# Side-chain replacements in a minibinder against a putative phage metallopeptidase

The target was a bacterial protein described as a putative phage metallopeptidase domain-containing protein.

Target sequence: MKDNDFLKPGDTVSHSDKQLMESPEVEEIARQIIERESLEFGPAEIGYFLVYPNLSKYKAAKCVKASREVKYYSGNDYLIEISGEMWDMLDQKTREMVVFNQLLHVDPVYKAKNQEWKMKVRRPDFADYYEINDKYGNEWYKTVQATVSSLYDLDPKRESKVSL

Starting binder sequence: SEEAREILELGKELAERNKEEPSEEVAFALFMLSHSLIGIIGGDERFQEAIYLYMEAESPEEYEEAFDQIIEVVEDYLNQ

A model of the two together, with the target as the first chain:
Amino acid sequence: MKDNDFLKPGDTVSHSDKQLMESPEVEEIARQIIERESLEFGPAEIGYFLVYPNLSKYKAAKCVKASREVKYYSGNDYLIEISGEMWDMLDQKTREMVVFNQLLHVDPVYKAKNQEWKMKVRRPDFADYYEINDKYGNEWYKTVQATVSSLYDLDPKRESKVSL
Amino acid sequence: SEEAREILELGKELAERNKEEPSEEVAFALFMLSHSLIGIIGGDERFQEAIYLYMEAESPEEYEEAFDQIIEVVEDYLNQ
């Protein structure tokens, strides 16, 4: 028997306070975008997740290459993880923009010399960002102002620095 | 324009806040605002490099470097 099968009384298992939740909602949005934009990912499989309460203090969303173990157990080559509480506040247009942004990181490359696919994560270039702005608009500062007002309810002084 | 200046001022404030006191709420606000900032200053190579540093950052030090560069570029535009 492994030691981790027999935790002693009083032991704690250290867990992140974050909860990773598979999201059929994110997946459906991604499926619609992939079809609409004719995105081609070869054999790549993508897992879609919301992280509660949110992903991190530094990033609202990320696309990562799955580890060997995650690939083995889930079948996914990539994981797209999105901040859950922030996702819950977004309208549909903004949710689509976020998912499209993350899908642009998926870059499976066929290596003919080795007859294999290499699952790379690419950064979107600025032409990709301009395409996002064309599809979804570029007036996100108004959405940010509304969101910031909600976040800074206890500090109106910071909100007043950003007035139109 | 007045809208462009507002976007730049908001970006500076949020980057400074996140550099000094990282929070999930400010990170979300910066993520959303970055799309508006790209519309104003995305053609500036210094800003492009800063955004790439932010996207690829994995440590607090790397995030601070990215935010320092974002703030510097935004300040240059605000002072024009």
């Amino acid at each position: 028997m492994k030691d981790n099968d027999f935790l002693k009384p009083g032991d704690t298992v250290s867990h992140s306070d974050k909860q990773l939740m598979e999201s059929p909602e994110v997946e459906e949005i991604a499926r619609q975008i992939i079809e609409r934009e004719s995105l081609e990912f070869g054999p790549a499989e993508i897992g879609y997740f919301l992280v509660y309460p949110n992903l991190s203090k530094y990033k609202a969303a990320k696309c990562v290459k799955a580890s060997r173990e995650v690939k083995y157990y889930s079948g996914n080559d990539y994981l797209i993880e999105i901040s859950g509480e922030m996702w819950d506040m977004l309208d549909q247009k903004t949710r689509e923009m976020v998912v499209f942004n993350q899908l642009l990181h998926v870059d499976p490359v066929y290596k003919a010399k080795n007859q294999e696919w290499k699952m790379k994560v690419r950064r979107p270039d600025f032409a990709d960002y301009y395409e996002i702005n064309d599809k979804y608009g570029n007036e996100w500062y108004k959405t940010v102002q509304a969101t910031v007002s909600s976040l800074y309810d206890l500090d109106p002084k910071r909100e007043s620095k950003v007035s139109l | 324009s007045e809208e462009a200046r507002e976007i730049l001022e908001l970006g500076k404030e949020l980057a400074e806040r996140n550099k000094e006191e990282p929070s999930e709420e400010v990170a979300f606000a910066l993520f959303m605002l970055s799309h508006s900032l790209i519309g104003i200053i995305g053609g500036d190579e210094r800003f492009q490099e800063a955004i790439y540093l932010y996207m690829e950052a994995e440590s607090p030090e790397e995030y601070e470097e990215a935010f320092d560069q974002i703030i510097e570029v935004v300040e240059d535009y605000l002072n024009q």

All structures and effects on binding described here were computed, and none was tested by experiment.

The first trial made the binder replacements Leu14→Val/Phe28→Ser/Phe47→Pro, which were estimated to diminish binding greatly. In the starting design, Leu14 in helix 1 rested on the target's Val148, Phe28 in helix 2 sat among its Ala60, Met86, Leu90 and Thr147, and Phe47 in helix 3 met its Phe126. The variant could not be placed reliably on the target. Lost hydrophobic bulk and a helix-disrupting proline were both plausible causes, but the trial could not separate them. The starting sequence remained the working design.

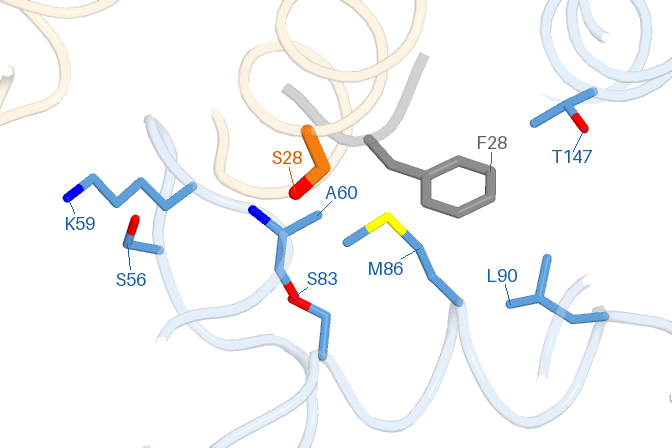
Phe28→Ser, with the variant laid onto the earlier pose, showing the old side chain in gray, the new one in orange and target residues including Ala60, Met86 and Leu90 in blue. Each close-up shows one of several predicted models, with close polar atoms joined by dashes; the text counts only contacts that most of the models share.

For Tyr52→Lys/Pro60→Asp/Tyr63→Phe, the predicted change in binding was a large decrease. The binder's Tyr52, in helix 3, had lain against the target's Arg123. In helix 4, Pro60 had grazed the target's Tyr58, while Tyr63 had leaned on its Tyr58 and Lys59. The replacements added charges and removed a hydroxyl all at once, and without a dependable model of the complex, this trial alone could not assign blame. None was kept.

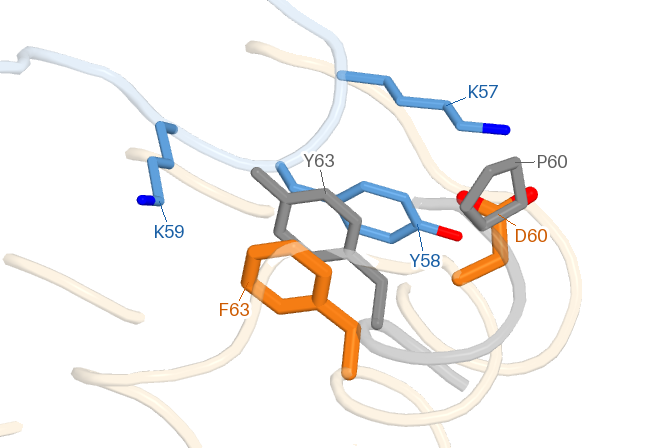
Pro60→Asp/Tyr63→Phe beside the target's Lys57, Tyr58 and Lys59.

The Tyr52→Leu variant was predicted to bind less tightly than the working design. Where tyrosine had packed against the target's Arg123, leucine only brushed its Pro124. The binder's Glu56 and Pro60 settled against the target's Arg123 and Tyr58, respectively, but binder Glu24 lost a hydrogen bond to target Asn54. An aromatic ring offers arginine a broad, flat face, which the shorter, branched leucine probably could not match. Tyrosine stayed.

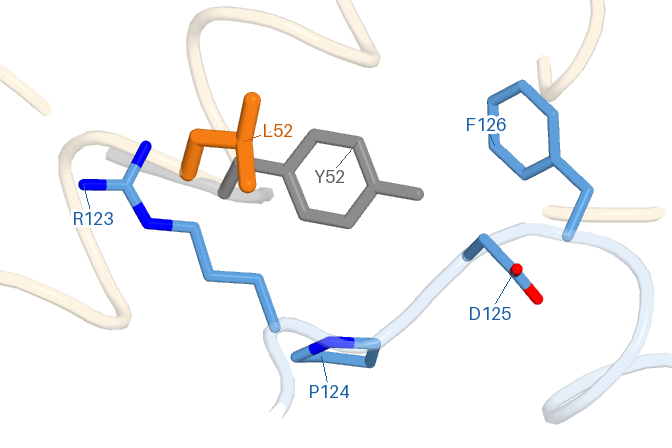
Tyr52→Leu with the target's Arg123, Pro124, Asp125 and Phe126.

When Leu14→Met was applied, binding was expected to remain about the same. Both side chains reached from helix 1 to the target's Val148, suggesting that this spot accepted either of two similarly sized hydrophobic residues. The working design kept its leucine.

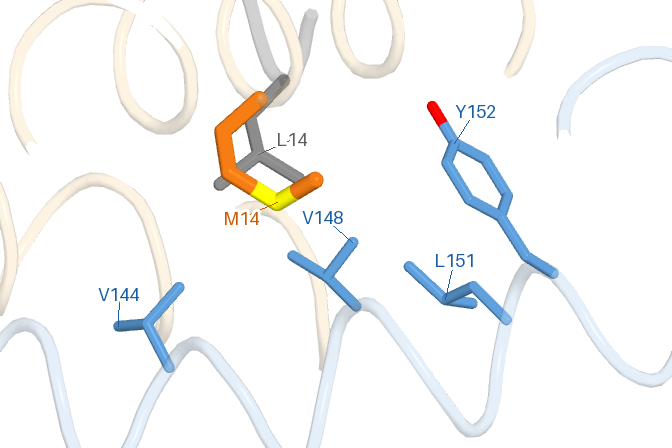
Leu14→Met near the target's Val144, Val148, Leu151 and Tyr152.

With Met32→Ala, the modeled association deteriorated sharply. Methionine had extended from helix 2 to the target's Thr94, Met97 and Trp140, and the alanine variant had no convincing bound position. A lone methyl group presumably left that largely nonpolar patch unfilled. The replacement was dropped.

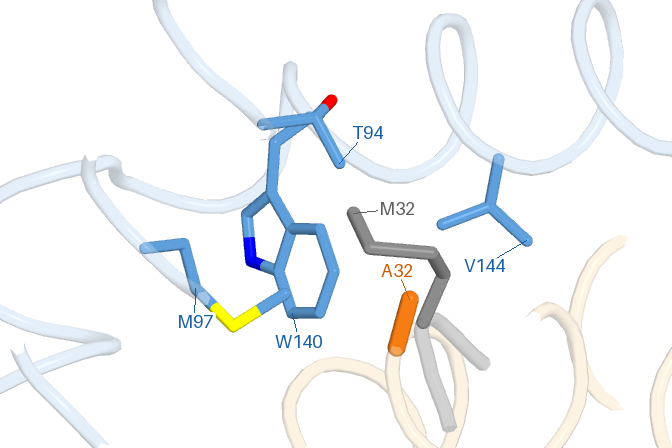
Met32→Ala among the target's Thr94, Met97, Trp140 and Val144.

The calculations estimated that Glu3→His greatly diminished binding. Near the start of helix 1, glutamate had both rested against the target's Tyr141 and formed a hydrogen bond with it. Histidine is more rigid and usually uncharged, so it may have been unable to reproduce that arrangement, although the variant's placement was too uncertain to check. Glu3 was retained.

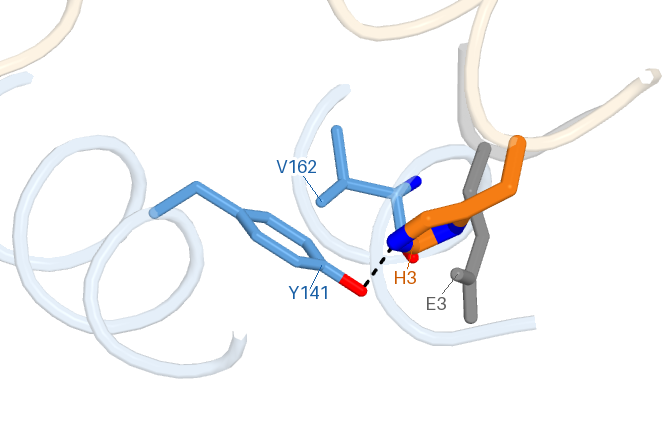
Glu3→His with the target's Tyr141 and Val162.

For Tyr52→Lys alone, the computed change in binding was a steep decrease. No reliable complex emerged, but exchanging an aromatic ring for a positive charge beside the target's Arg123 could have both removed packing and added repulsion. This replacement was therefore enough to produce a loss like that of the second trial, though that did not clear Pro60→Asp or Tyr63→Phe. It was not kept.

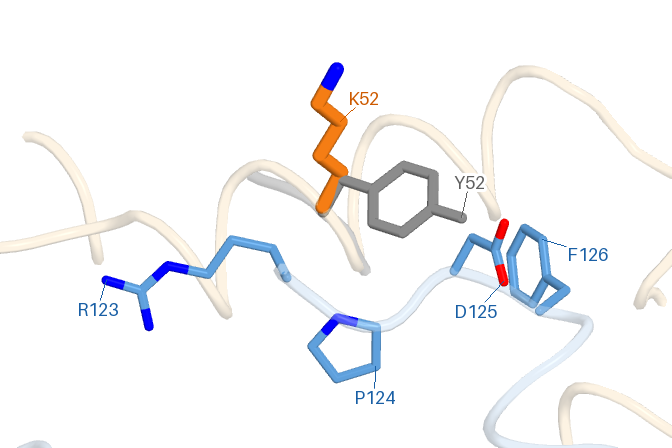
Tyr52→Lys beside the target's Arg123 through Phe126.

The Pro22→Trp variant was predicted to bind far less tightly than the working design. Proline sat in the loop before helix 2, tucked against the target's Lys57 and Tyr58, and the variant could not be positioned with any certainty. Tryptophan may have been too bulky there, or the loop may have relied on proline's restricted backbone. Proline stayed.

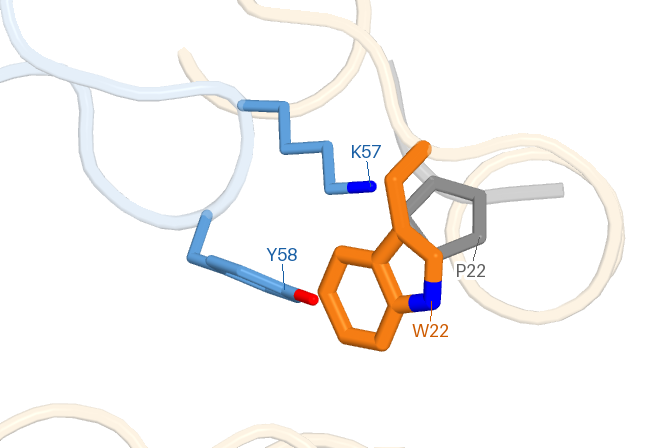
Pro22→Trp next to the target's Lys57 and Tyr58.

When Ile7→Ala was applied, binding was expected to weaken greatly. Ile7, one helical turn from Glu3, had also pressed against the target's Tyr141. The variant gave no trustworthy bound structure, but shortening the side chain likely removed hydrophobic cover from that ring. The working design was still the starting sequence.

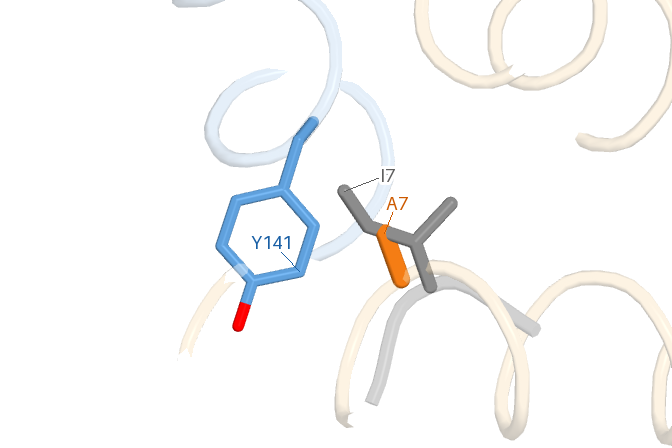
Ile7→Ala beside the target's Tyr141.

With Glu24→Ser, the modeled association improved. At the start of helix 2, glutamate had formed a salt bridge with the target's Lys18 and a hydrogen bond with its Asn54, while lying along its Asn54, Ser56 and Lys57. Serine gave up both polar links, stayed against Asn54 and formed a hydrogen bond to the backbone of Ser56. The binder's Phe28 also gained contact with the target's Val98. A small polar side chain may have fitted this target loop well enough to outweigh the salt bridge. This variant became the working design.

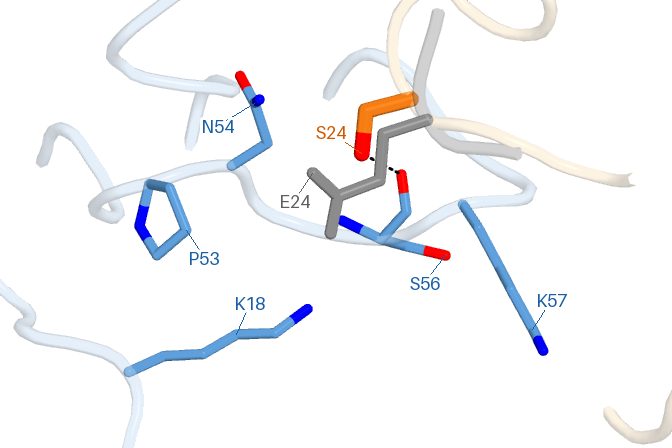
Glu24→Ser with target residues including Lys18, Asn54, Ser56 and Lys57.

On that background, Phe28→Ser was estimated to diminish binding greatly. The ring had nestled among the target's Ala60, Ser83, Met86, Leu90 and Val98, of which serine reached only Met86. The binder's Ser24 also lost its new hydrogen bond, Glu25 left the target's Met86, and Phe31 shifted from the target's Met97 to its Val98. This mostly hydrophobic pocket apparently needed a large nonpolar occupant, which could also have accounted for the first trial's result. Phe28 was retained.

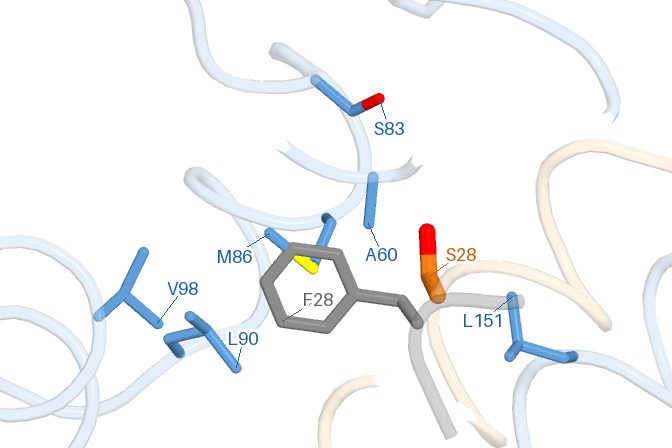
Phe28→Ser among target residues including Ala60, Ser83, Met86, Leu90 and Val98.

For Tyr63→Val, the predicted change in binding was a decrease. Tyrosine had stretched from helix 4 to the target's Tyr58 and Lys59, whereas valine made no lasting contact, probably because it was too short. The binder's Phe67 and Leu33 also lost touch with the target's Tyr58 and Val144, respectively. New packing of binder Tyr52 on target Phe126 and binder Pro60 on target Tyr58 did not make up the difference, and the replacement was dropped.

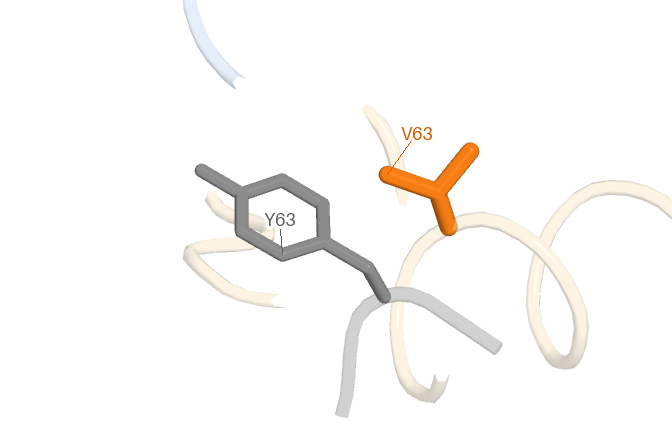
Tyr63→Val, with the old binder laid onto the new pose and no target residue near enough to draw.

The Leu10→Ile/Glu25→Leu/Tyr52→Lys variant was predicted to bind much less tightly than the working design. Leu10 had touched the target's Val144, Glu25 its Met86 and Leu151, and Tyr52 its Arg123. The new complex was too uncertain to interpret. Tyr52→Lys was a likely contributor, given its earlier result alone, but the effects of the other two replacements remained unknown. None was carried forward.

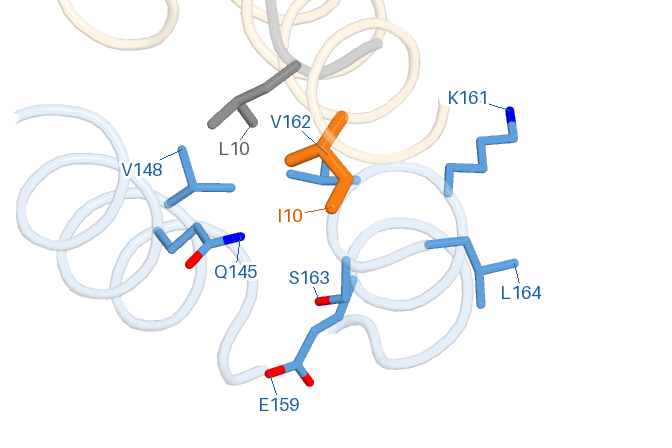
Leu10→Ile, with the variant laid onto the earlier pose, near target residues including Gln145, Val148 and Val162.

When His35→Met was applied, binding was expected to strengthen. Both helix 2 residues fitted among the target's Met97, Tyr129, Ile132 and Trp140 and made a backbone hydrogen bond to its Asn133. Methionine lacked histidine's hydrogen bond to the target's Asn101, but its flexible, nonpolar chain probably suited these hydrophobic surroundings better. Elsewhere, the backbones of binder Gly42 and Gly43 gained hydrogen bonds to target Tyr130, and binder Tyr52 gained one to the backbone of target Pro124, while binder Leu10 parted from target Val144. Met35 joined Ser24 in the working design.

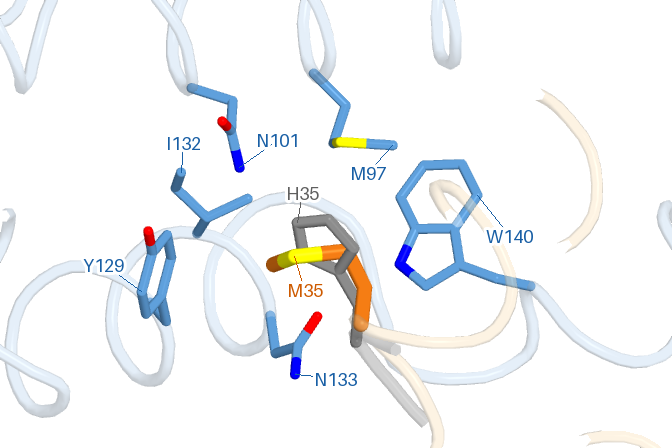
His35→Met among the target's Met97, Asn101, Tyr129, Ile132, Asn133 and Trp140.

With Glu13→Asp/Leu33→Ala/Ile51→Tyr, the modeled association improved. In helix 1, Glu13 had only skimmed the target's Tyr152, and aspartate made no consistent contact. In helix 2, Leu33 had rested on the target's Tyr141, while alanine just grazed its Val144. In helix 3, Tyr51 kept isoleucine's contact with the target's Phe126 and also reached its Tyr129. Meanwhile, the binder's Leu10 came against the target's Tyr141 and Val144, and binder Met32 also reached Val144. The added ring may have helped, or the smaller alanine may have let its neighbors settle closer, but no replacement was tested alone. All three entered the working design.

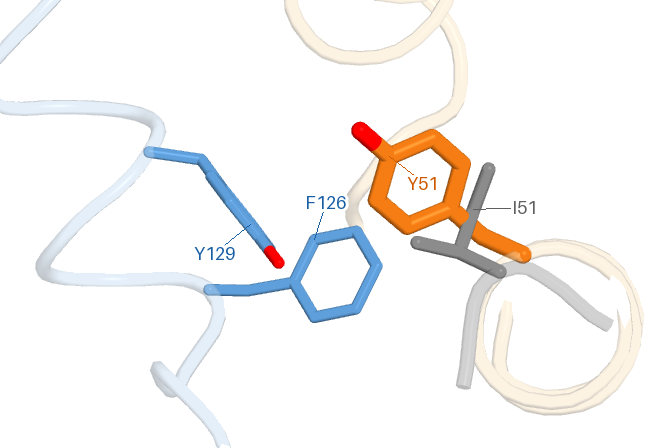
Ile51→Tyr beside the target's Phe126 and Tyr129.

The calculations estimated that Tyr52→Thr sharply diminished binding. By now Tyr52 lay against the target's Arg123 and Phe126 and formed a hydrogen bond to the backbone of its Pro124, whereas threonine scarcely reached Arg123. The binder's Glu3 and Glu6 lost their hydrogen bonds to the target's Tyr141 and Gln145, and binder Phe28 left target Ser83, although the binder's Phe31, Met32 and Tyr51 gained some packing. Like leucine and lysine, threonine probably could not stand in for the aromatic ring. Tyrosine stayed.

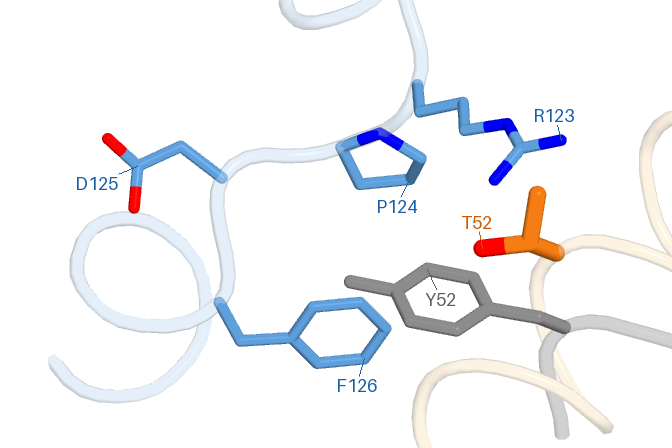
Tyr52→Thr with the target's Arg123, Pro124, Asp125 and Phe126.

The best design overall carried Glu13→Asp/Glu24→Ser/Leu33→Ala/His35→Met/Ile51→Tyr. It was predicted to bind far better than the starting design, and its interface was modeled with confidence.

Final binder sequence: SEEAREILELGKDLAERNKEEPSSEVAFALFMASMSLIGIIGGDERFQEAYYLYMEAESPEEYEEAFDQIIEVVEDYLNQ

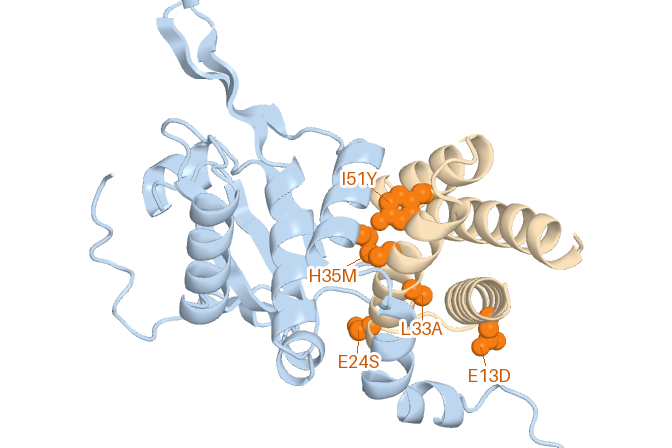
The whole final complex, with the target in pale blue, the binder in pale orange and the side chains that differ from the start as orange spheres.

Against this target, the predictions favored large hydrophobic side chains along binder helix 2: Phe28 in the pocket around the target's Met86 and Leu90, Met32 against its Thr94 and Val144, and Met35 among its Met97, Tyr129, Ile132 and Trp140. At the start of that helix, a small serine able to bond with the target's backbone was preferred to a salt-bridging glutamate.

Around that core, the predictions favored binder Glu3 and Ile7 against the target's Tyr141, binder Pro22 and Tyr63 against its Tyr58, and binder Tyr52 against its Arg123 and Phe126. Binder Tyr51 was favored only as part of a group with Asp13 and Ala33, and position 14 accepted leucine or methionine. The models argued against shrinking the binder's Ile7, Phe28, Met32 or Tyr63, placing histidine at position 3 or tryptophan at position 22, and giving up the ring of Tyr52, especially for lysine or threonine.